# Designing a nanobody against a Streptomyces Asp23/Gls24 protein

The target is an Asp23/Gls24 family envelope stress response protein from Streptomyces, or possibly one domain of it: MRGLVGELADVAAGVPGVARLTAVLGSRPVRVEDHDDPPGRHIEVHLAVGPGHHPLQVARAVREAVAEAATTDTPRPVTVAVLITETAARRRTSPVTVMSAPQ

The starting nanobody, numbered sequentially like the target: QVQLVESGGRLVQTGGSLRLSCAASGDTFSIKSMGWFRQAPGKEREFVAAILWDEDFTYYADSVAGRFTISRDNAKNTVALQMNSLKPEDTAIYYCAASPHRFYFRGDAYWGQGTQVTVSS

In silico complex, binder last:
Amino acid sequence: MRGLVGELADVAAGVPGVARLTAVLGSRPVRVEDHDDPPGRHIEVHLAVGPGHHPLQVARAVREAVAEAATTDTPRPVTVAVLITETAARRRTSPVTVMSAPQ
Amino acid sequence: QVQLVESGGRLVQTGGSLRLSCAASGDTFSIKSMGWFRQAPGKEREFVAAILWDEDFTYYADSVAGRFTISRDNAKNTVALQMNSLKPEDTAIYYCAASPHRFYFRGDAYWGQGTQVTVSS
């Protein structure tokens, strides 16, 4: 049985252009924080973008896929931050954050 | 179940244009995104372009960005790929894909049989 974090990790890793999920400074590659006042679900995803893919397009696509998956079992508005820790061109940590509005 | 039928693949010269079409039928209300992938002989299938079914959010591989345009017609349950400035490297079988998820094409996505595009020098 896979929990929500595991399911979201599979979804993120399956978006075209994601080479792998990454851990940064001891952080897990996918983190979920639920809040009740005000209600919200915030998800953070860390990933490497593969060659031949534009990092910002990949981040937008991952945001859409993960937000959809995270919404199916909660009434909370969902936001997703995607941090790109590596690209094929540089092979170093270069965080790029893409945020969504609450849904 | 969803069935996908691609059409429009043919032989074209370098620099030419071609429009592929993909018609979806069956249980199409579950579709949330559609896309195009391609596979050249001896290579792995690679992503080309995708579009969300309910909004104008498109995503392209770098190799085709600026040359290819994905579009959809929800009334006809079709997605199209307009391919301009074609190069020999674009030669491949092009596959249409439909997903019940937004931009996630693994697992329970549906695939067509493919249409051959050949770009001659």
């Amino acid at each position: 049985m896979r929990g929500l974090v595991g399911e979201l990790a599979d979804v993120a890793a399956g978006v075209p252009g994601v080479a792998r999920l990454t851990a940064v400074l001891g952080s897990r590659p996918v983190r979920v924080e639920d809040h009740d006042d005000p209600p919200g679900r915030h998800i953070e995803v860390h990933l490497a973008v593969g060659p031949g893919h534009h990092p910002l397009q990949v981040a937008r696509a991952v945001r859409e896929a993960v937000a959809e998956a995270a919404t199916t079992d909660t009434p909370r508005p969902v936001t997703v931050a995607v941090l790109i820790t590596e690209t094929a061109a540089r092979r170093r940590t270069s965080p790029v954050t893409v945020m969504s509005a609450p849904q | 179940q969803v069935q996908l039928v691609e059409s429009g693949g043919r032989l074209v010269q370098t620099g030419g244009s071609l429009r592929l079409s993909c018609a979806a039928s069956g249980d199409t209300f579950s579709i949330k995104s559609m896309g195009w992938f391609r596979q050249a002989p001896g290579k792995e299938r690679e992503f080309v372009a995708a579009i969300l079914w309910d909004e104008d959010f498109t995503y392209y591989a770098d190799s085709v960005a600026g040359r290819f345009t994905i579009s959809r017609d929800n009334a006809k349950n079709t997605v199209a790929l307009q391919m301009n400035s074609l190069k020999p490297e674009d030669t491949a079988i092009y596959y249409c894909a439909a997903s019940p998820h937004r931009f996630y094409f693994r697992g329970d996505a549906y695939w067509g049989q493919g249409t051959q595009v050949t770009v001659s020098s």

All structures and binding effects described here come from computation, and none has been measured.

## Target E64, E68 and the P16 loop

The first step is R102L, in the binder's CDR3. R102 lies against the target's helical residues E64 and E68, forming a salt bridge with E64 and hydrogen bonding to E68 through its own backbone. The change is predicted to be strongly deleterious, so the starting design remains the incumbent, the design each step builds on and is compared with. The variant cannot be placed reliably on the target. A likely reason is that leucine offers no positive charge to this acidic patch.

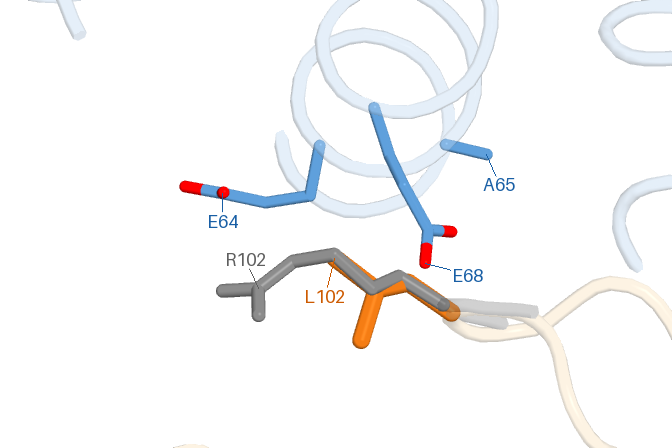
R102L beside target E64, A65 and E68, with the old side chain in gray, the new one in orange and target residues in blue. Throughout, dashed lines are the polar contacts of just the one model drawn; the text goes by what most predictions agree on, which may be fewer bonds.

Next comes Y59S, in CDR2. Y59 sits among target P16, Q57, V58 and A61, and hydrogen bonds to H53 and the backbone of P16. Serine is predicted to bind far worse and is dropped. No dependable binding mode emerges. Serine keeps a hydroxyl, but it probably cannot reach the same partners or fill the space the ring occupied.

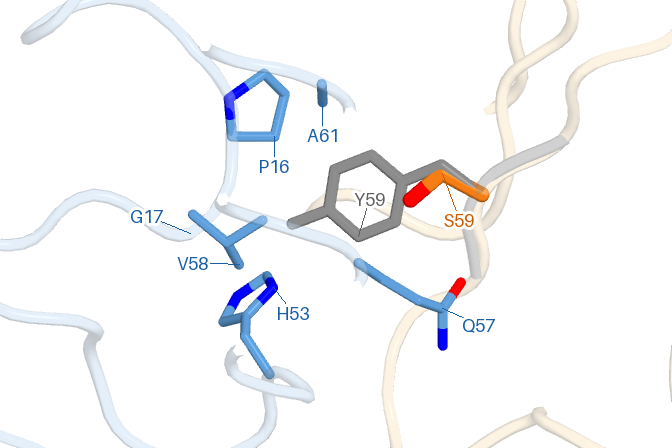
Y59S laid onto the earlier design's pose, with target P16, G17, H53, Q57, V58 and A61.

F105Q changes a CDR3 residue that only grazes target G14 and P16. It is predicted to destabilize the complex severely, and F105 stays. The variant's position on the target is uncertain, and such light contacts do not explain so large a loss. The ring may help hold CDR3 in shape.

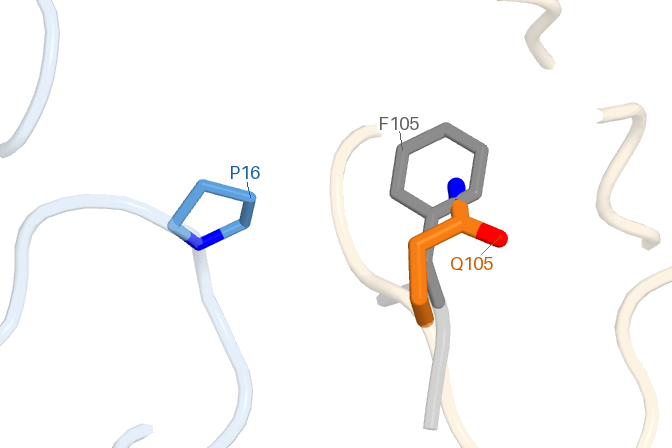
F105Q near target P16.

F103G removes a CDR3 ring that rests on target A61 and E64. The step is predicted to be very harmful and is discarded. It yields no trustworthy complex. Glycine gives up all side-chain contact and makes the backbone more flexible, and either effect could unsettle the loop.

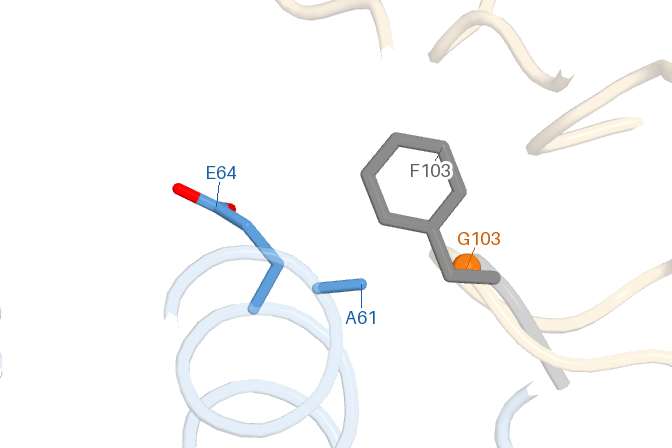
F103G beside target A61 and E64.

Further along CDR3, R106N replaces an arginine that leans on target G14. This is predicted to impair binding greatly, so the incumbent holds. The modelling finds no settled arrangement for the pair. Asparagine is shorter and uncharged, which suggests that reach or charge matters here, although the G14 contact alone cannot say which.

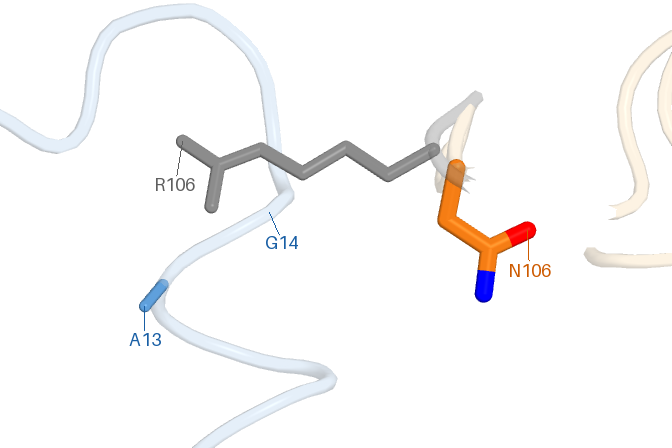
R106N next to target A13 and G14.

F57W enlarges a CDR2 side chain that lies across target R60 and E64. Tryptophan is predicted to be highly deleterious and is not kept. Its complex is too uncertain to read contacts from. The double ring may simply be too bulky for the space against this helix.

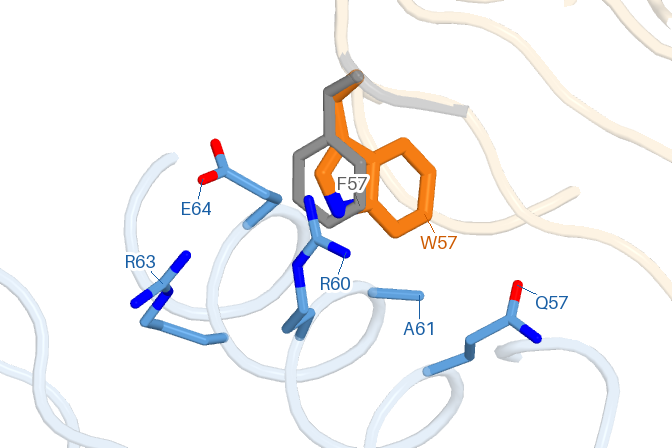
F57W laid onto the earlier design's pose, with target Q57, R60, A61, R63 and E64.

## CDR3 and its neighbours along the helices

F105M/R106I alters adjacent binder residues: F105, which brushes target G14 and P16, and R106, which rests on G14. The pair is predicted to bind much worse, and neither change is retained. Again the binder has no well-defined placement. The loss cannot be assigned to one change, but greasy side chains at both positions do not appear to substitute for the originals.

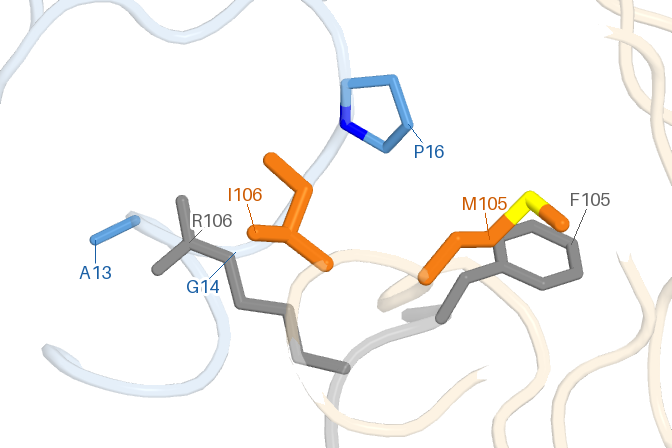
F105M/R106I with target A13, G14 and P16.

R102Q/F103I changes the binder arginine that contacts target E64 and E68, along with the ring that covers A61 and E64. The combination is predicted to be harmful, and the incumbent is unchanged. Q102 still lies against both glutamates, but the salt bridge and the backbone hydrogen bond are gone. I103 reaches only A61, which binder F57 now touches too. Lost charge pairing and reduced coverage of E64 could both contribute.

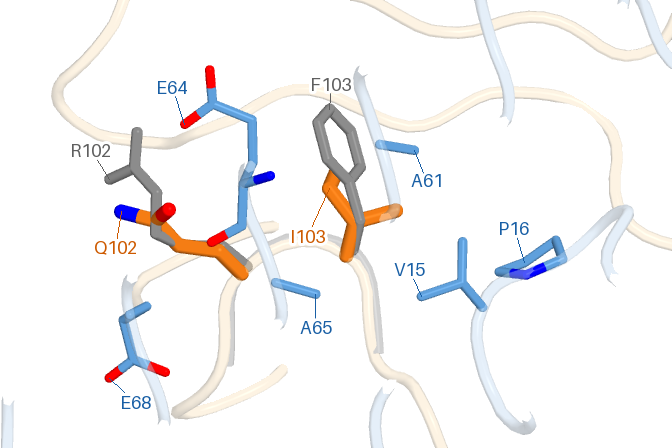
R102Q/F103I among target V15, P16, A61, E64, A65 and E68.

L52R/Y104I spans two loops. L52 in CDR2 touches target E64, while Y104 in CDR3 lies on V11 and G14. Together the changes are predicted to destabilize the complex greatly, and both are set aside. There is no credible bound structure to inspect. An arginine near E64 looks attractive on charge alone, but this step cannot separate its effect from that of the isoleucine.

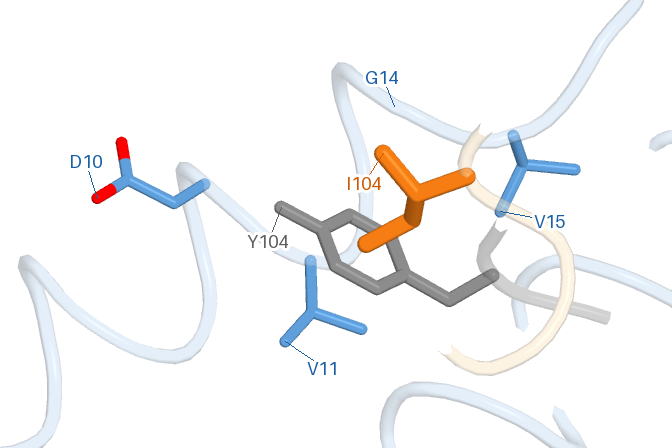
Y104I, one of the two changes, with target D10, V11, G14 and V15.

## CDR3 from position 101 to position 106

H101R replaces a binder histidine that makes only glancing contact with target E68. It is predicted to improve binding greatly, and the variant becomes the incumbent. R101 forms a salt bridge with target E7, while binder Y59 loses its hydrogen bond to target H53. Arginine is longer than histidine and dependably positive, which probably lets it engage an acidic residue that was out of reach.

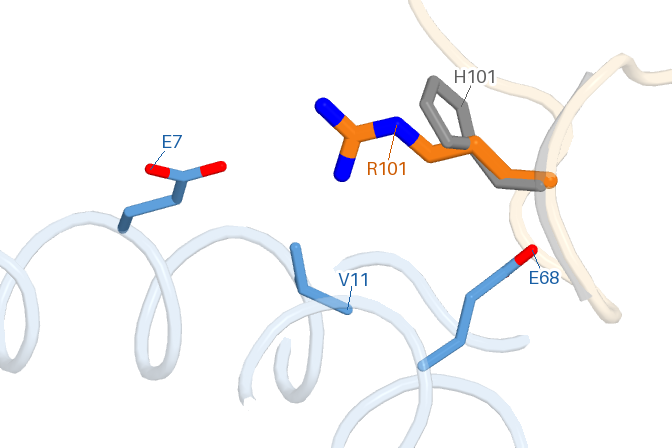
H101R with target E7, V11 and E68.

On this background, R106S shortens the binder side chain resting on target G14. Serine is predicted to be very deleterious, so R106 stays. S106 makes no lasting contact with the target, and binder R101 loses its salt bridge to E7. As with asparagine earlier, a short neutral residue seems inadequate here, and the effect appears to spread along the loop.

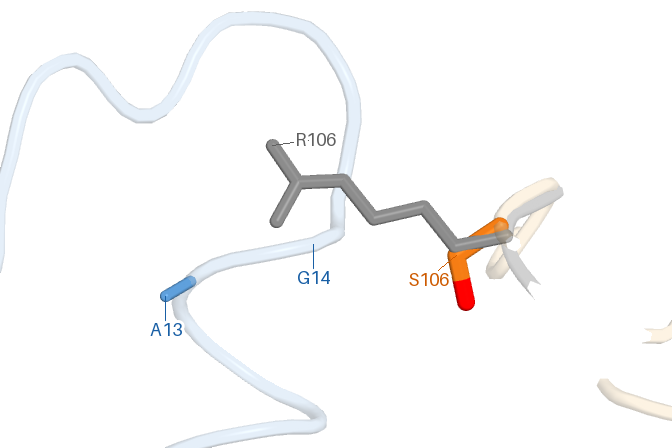
R106S next to target A13 and G14.

R101N swaps out the binder arginine that pairs with target E7. The variant is predicted to bind far worse than the incumbent and goes no further. It has no clear binding mode. Asparagine can hydrogen bond but lacks arginine's length and charge, supporting the idea that the salt bridge is what makes this position valuable.

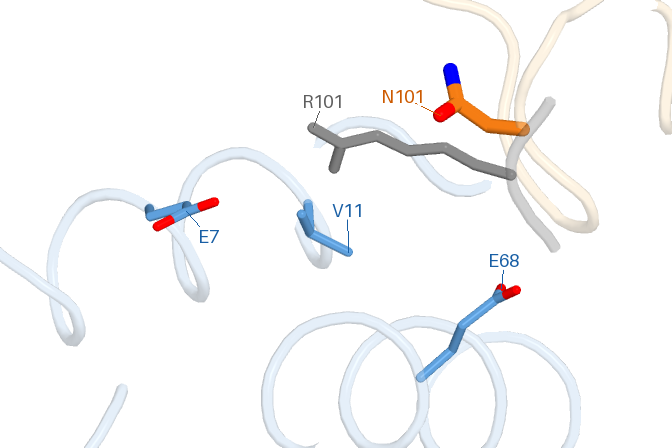
R101N with target E7, V11 and E68.

F103S returns to the binder ring on target A61 and E64. This change is predicted to impair binding, and the phenylalanine is kept. S103 touches A61 but not E64, and binder F57 also loses contact with E64. Glycine, isoleucine and serine have now all appeared here in designs that fared worse, suggesting that the ring's broad surface suits this stretch of helix.

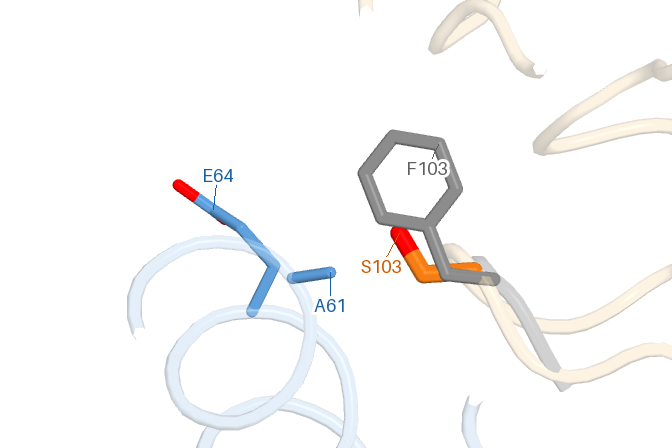
F103S beside target A61 and E64.

Y104S/R106K changes two CDR3 residues. In the incumbent, Y104 lies on target V11 and G14 and hydrogen bonds to D10, while R106 rests on G14. The pair is predicted to be beneficial, and both changes carry forward. S104 touches V11 and hydrogen bonds to its backbone, and K106 keeps the G14 contact. Binder R101 now reaches V11, and binder F105 forms a backbone-to-backbone hydrogen bond with G14, although R102 loses its backbone bond to E68.

One reading is that the small serine lets CDR3 settle closer to the helix, while lysine preserves a long, positive side chain. Neither change is tested alone, so the credit belongs to the pair.

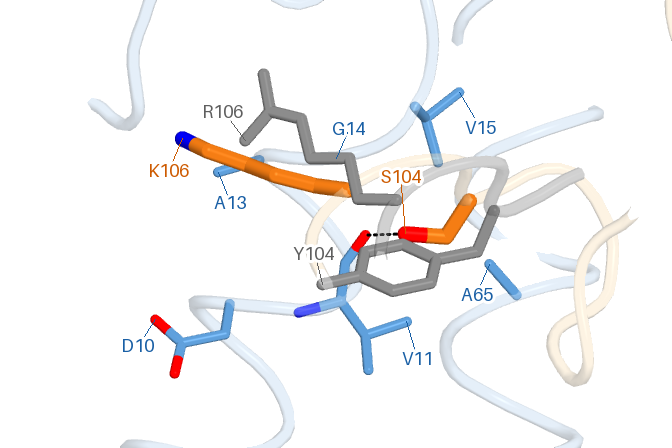
Y104S/R106K among target D10, V11, A13, G14, V15 and A65.

## Around target R60 and E64

D56S/R102L combines a change at CDR2's D56, which has no persistent target contact, with one at R102, which touches target E64 and E68 and forms a salt bridge with E64. The step is predicted to be strongly harmful, leaving the incumbent in place. S56 just brushes target R60, and L102 lies on both glutamates without the salt bridge. Binder F57 and F103 both lose E64, with F57 gaining A61. Since R102L alone also fared badly in the starting design, it is the likelier cause.

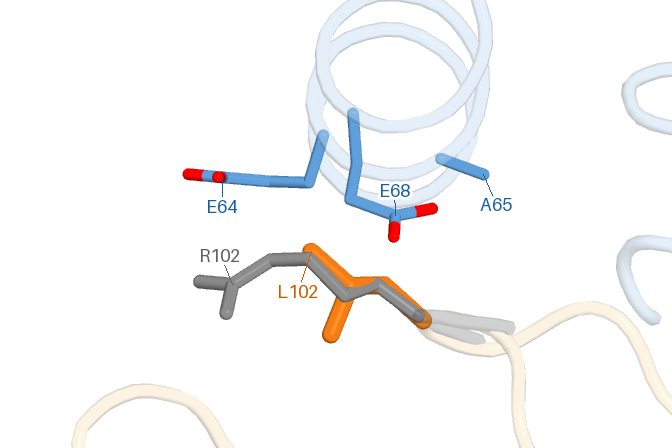
R102L, one of the two changes, beside target E64, A65 and E68.

F57L trims the CDR2 ring that lies across target R60 and E64. Leucine is predicted to stabilize the complex, giving a new incumbent. L57 keeps both contacts, the backbone of binder T58 gains a hydrogen bond to target R60, and binder R101 adds a salt bridge to E68. Taken with the tryptophan result, this suggests a tight space where a smaller hydrophobic side chain lets the backbone approach more closely.

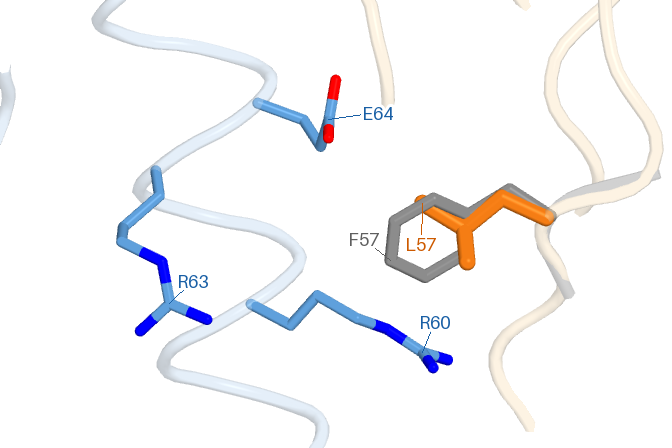
F57L against target R60, R63 and E64.

## The G14 side of the interface

S104I replaces the binder serine that touches target V11 and hydrogen bonds to its backbone. Isoleucine is predicted to bind much worse, and serine remains. The variant cannot be positioned with any certainty. Isoleucine has no hydroxyl, whereas both tyrosine and serine have used this position to hydrogen bond to the target. Its branching close to the backbone may also crowd the loop.

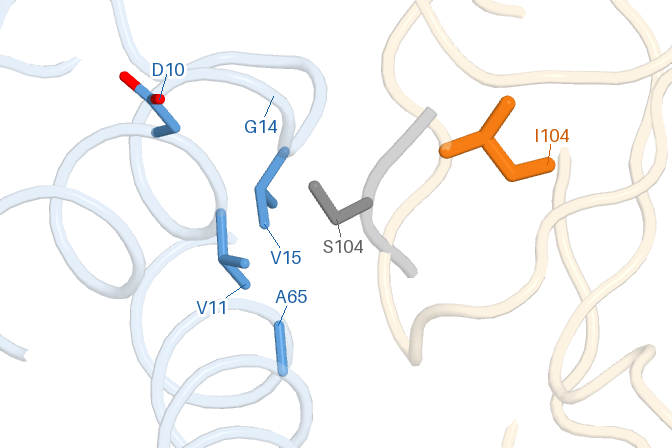
S104I laid onto the earlier design's pose, with target D10, V11, G14, V15 and A65.

G107E adds an acidic side chain at a CDR3 position that stays clear of the target. The change is predicted to be about neutral and is not adopted. E107 makes no lasting contact either, which may be why it is tolerated. Binder R101 loses its salt bridge with E68 at little apparent cost, so that pairing may be dispensable.

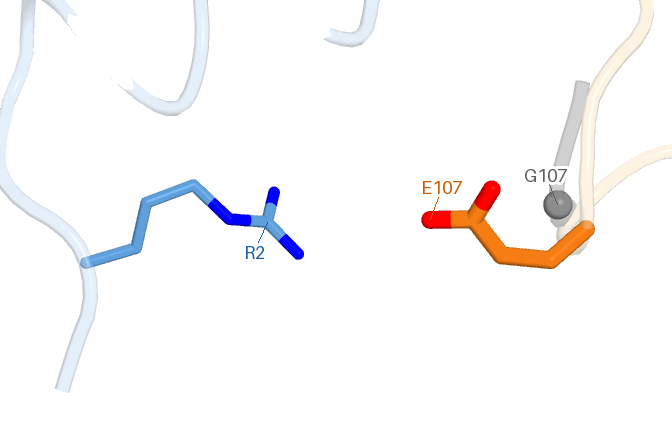
G107E with target R2.

L52N/K106R changes binder L52, which now only skims target E64, and K106, which rests on G14. The pair is predicted to be deleterious, and the incumbent stands. N52 still skims E64. R106 leaves G14 to lie on D10 and V11 and form a salt bridge with E7, while binder R101 loses its bridge to E68. The contacts do not clearly explain the loss, and either change could be responsible. A new salt bridge is no guarantee of a better design.

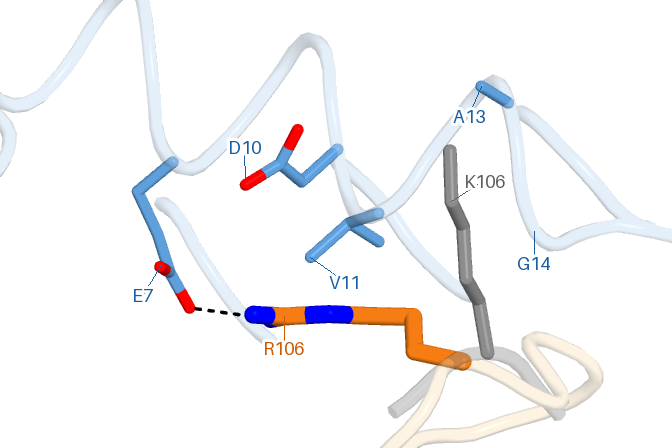
K106R, one of the two changes, with target E7, D10, V11, A13 and G14.

## The whole interface

The best design overall carries F57L/H101R/Y104S/R106K. It is predicted to bind far better than the starting nanobody, and its interface is modelled with confidence.

Its sequence is: QVQLVESGGRLVQTGGSLRLSCAASGDTFSIKSMGWFRQAPGKEREFVAAILWDEDLTYYADSVAGRFTISRDNAKNTVALQMNSLKPEDTAIYYCAASPRRFSFKGDAYWGQGTQVTVSS

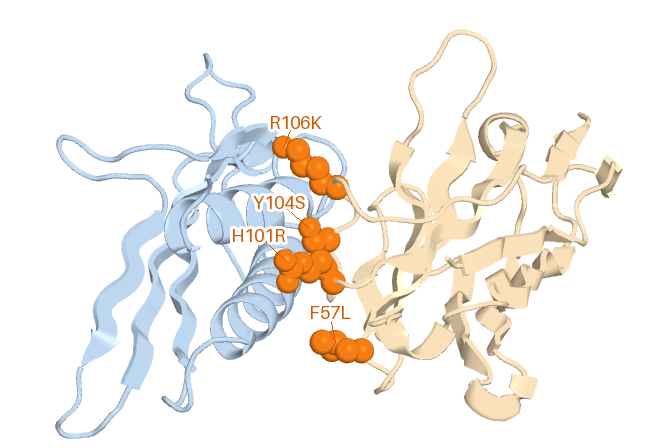
The final complex, with the target in pale blue, the binder in pale orange and side chains that differ from the start as orange spheres.

## What this target wants from a binder

The predictions favor long, positive side chains facing the target's glutamates. Binder R101 pairs with E7 and E68, R102 with E64, and K32 with E68. Position 106, beside target G14, also seems to need length and positive charge, with lysine in the best design. Every design with a neutral replacement for R101, R102 or R106 is predicted to bind worse.

They also favor keeping the binder's aromatic residues. Y59 fills the space among target P16, H53, Q57, V58 and A61, F103 covers A61 and E64, and F105 rests on P16. Framework residues add support in the model, with F37 and F47 on target P16, Y60 hydrogen bonding to Q57 and D62 to the G52–H54 loop, though none of these was varied.

Close to the helices, the predictions favor modest size: leucine at binder position 57, against target R60 and E64, and a hydroxyl at 104, where serine, introduced together with K106, reaches the backbone of V11. They argue against tryptophan at 57, isoleucine at 104, glutamine at 105, and shrinking the rings at 59 or 103.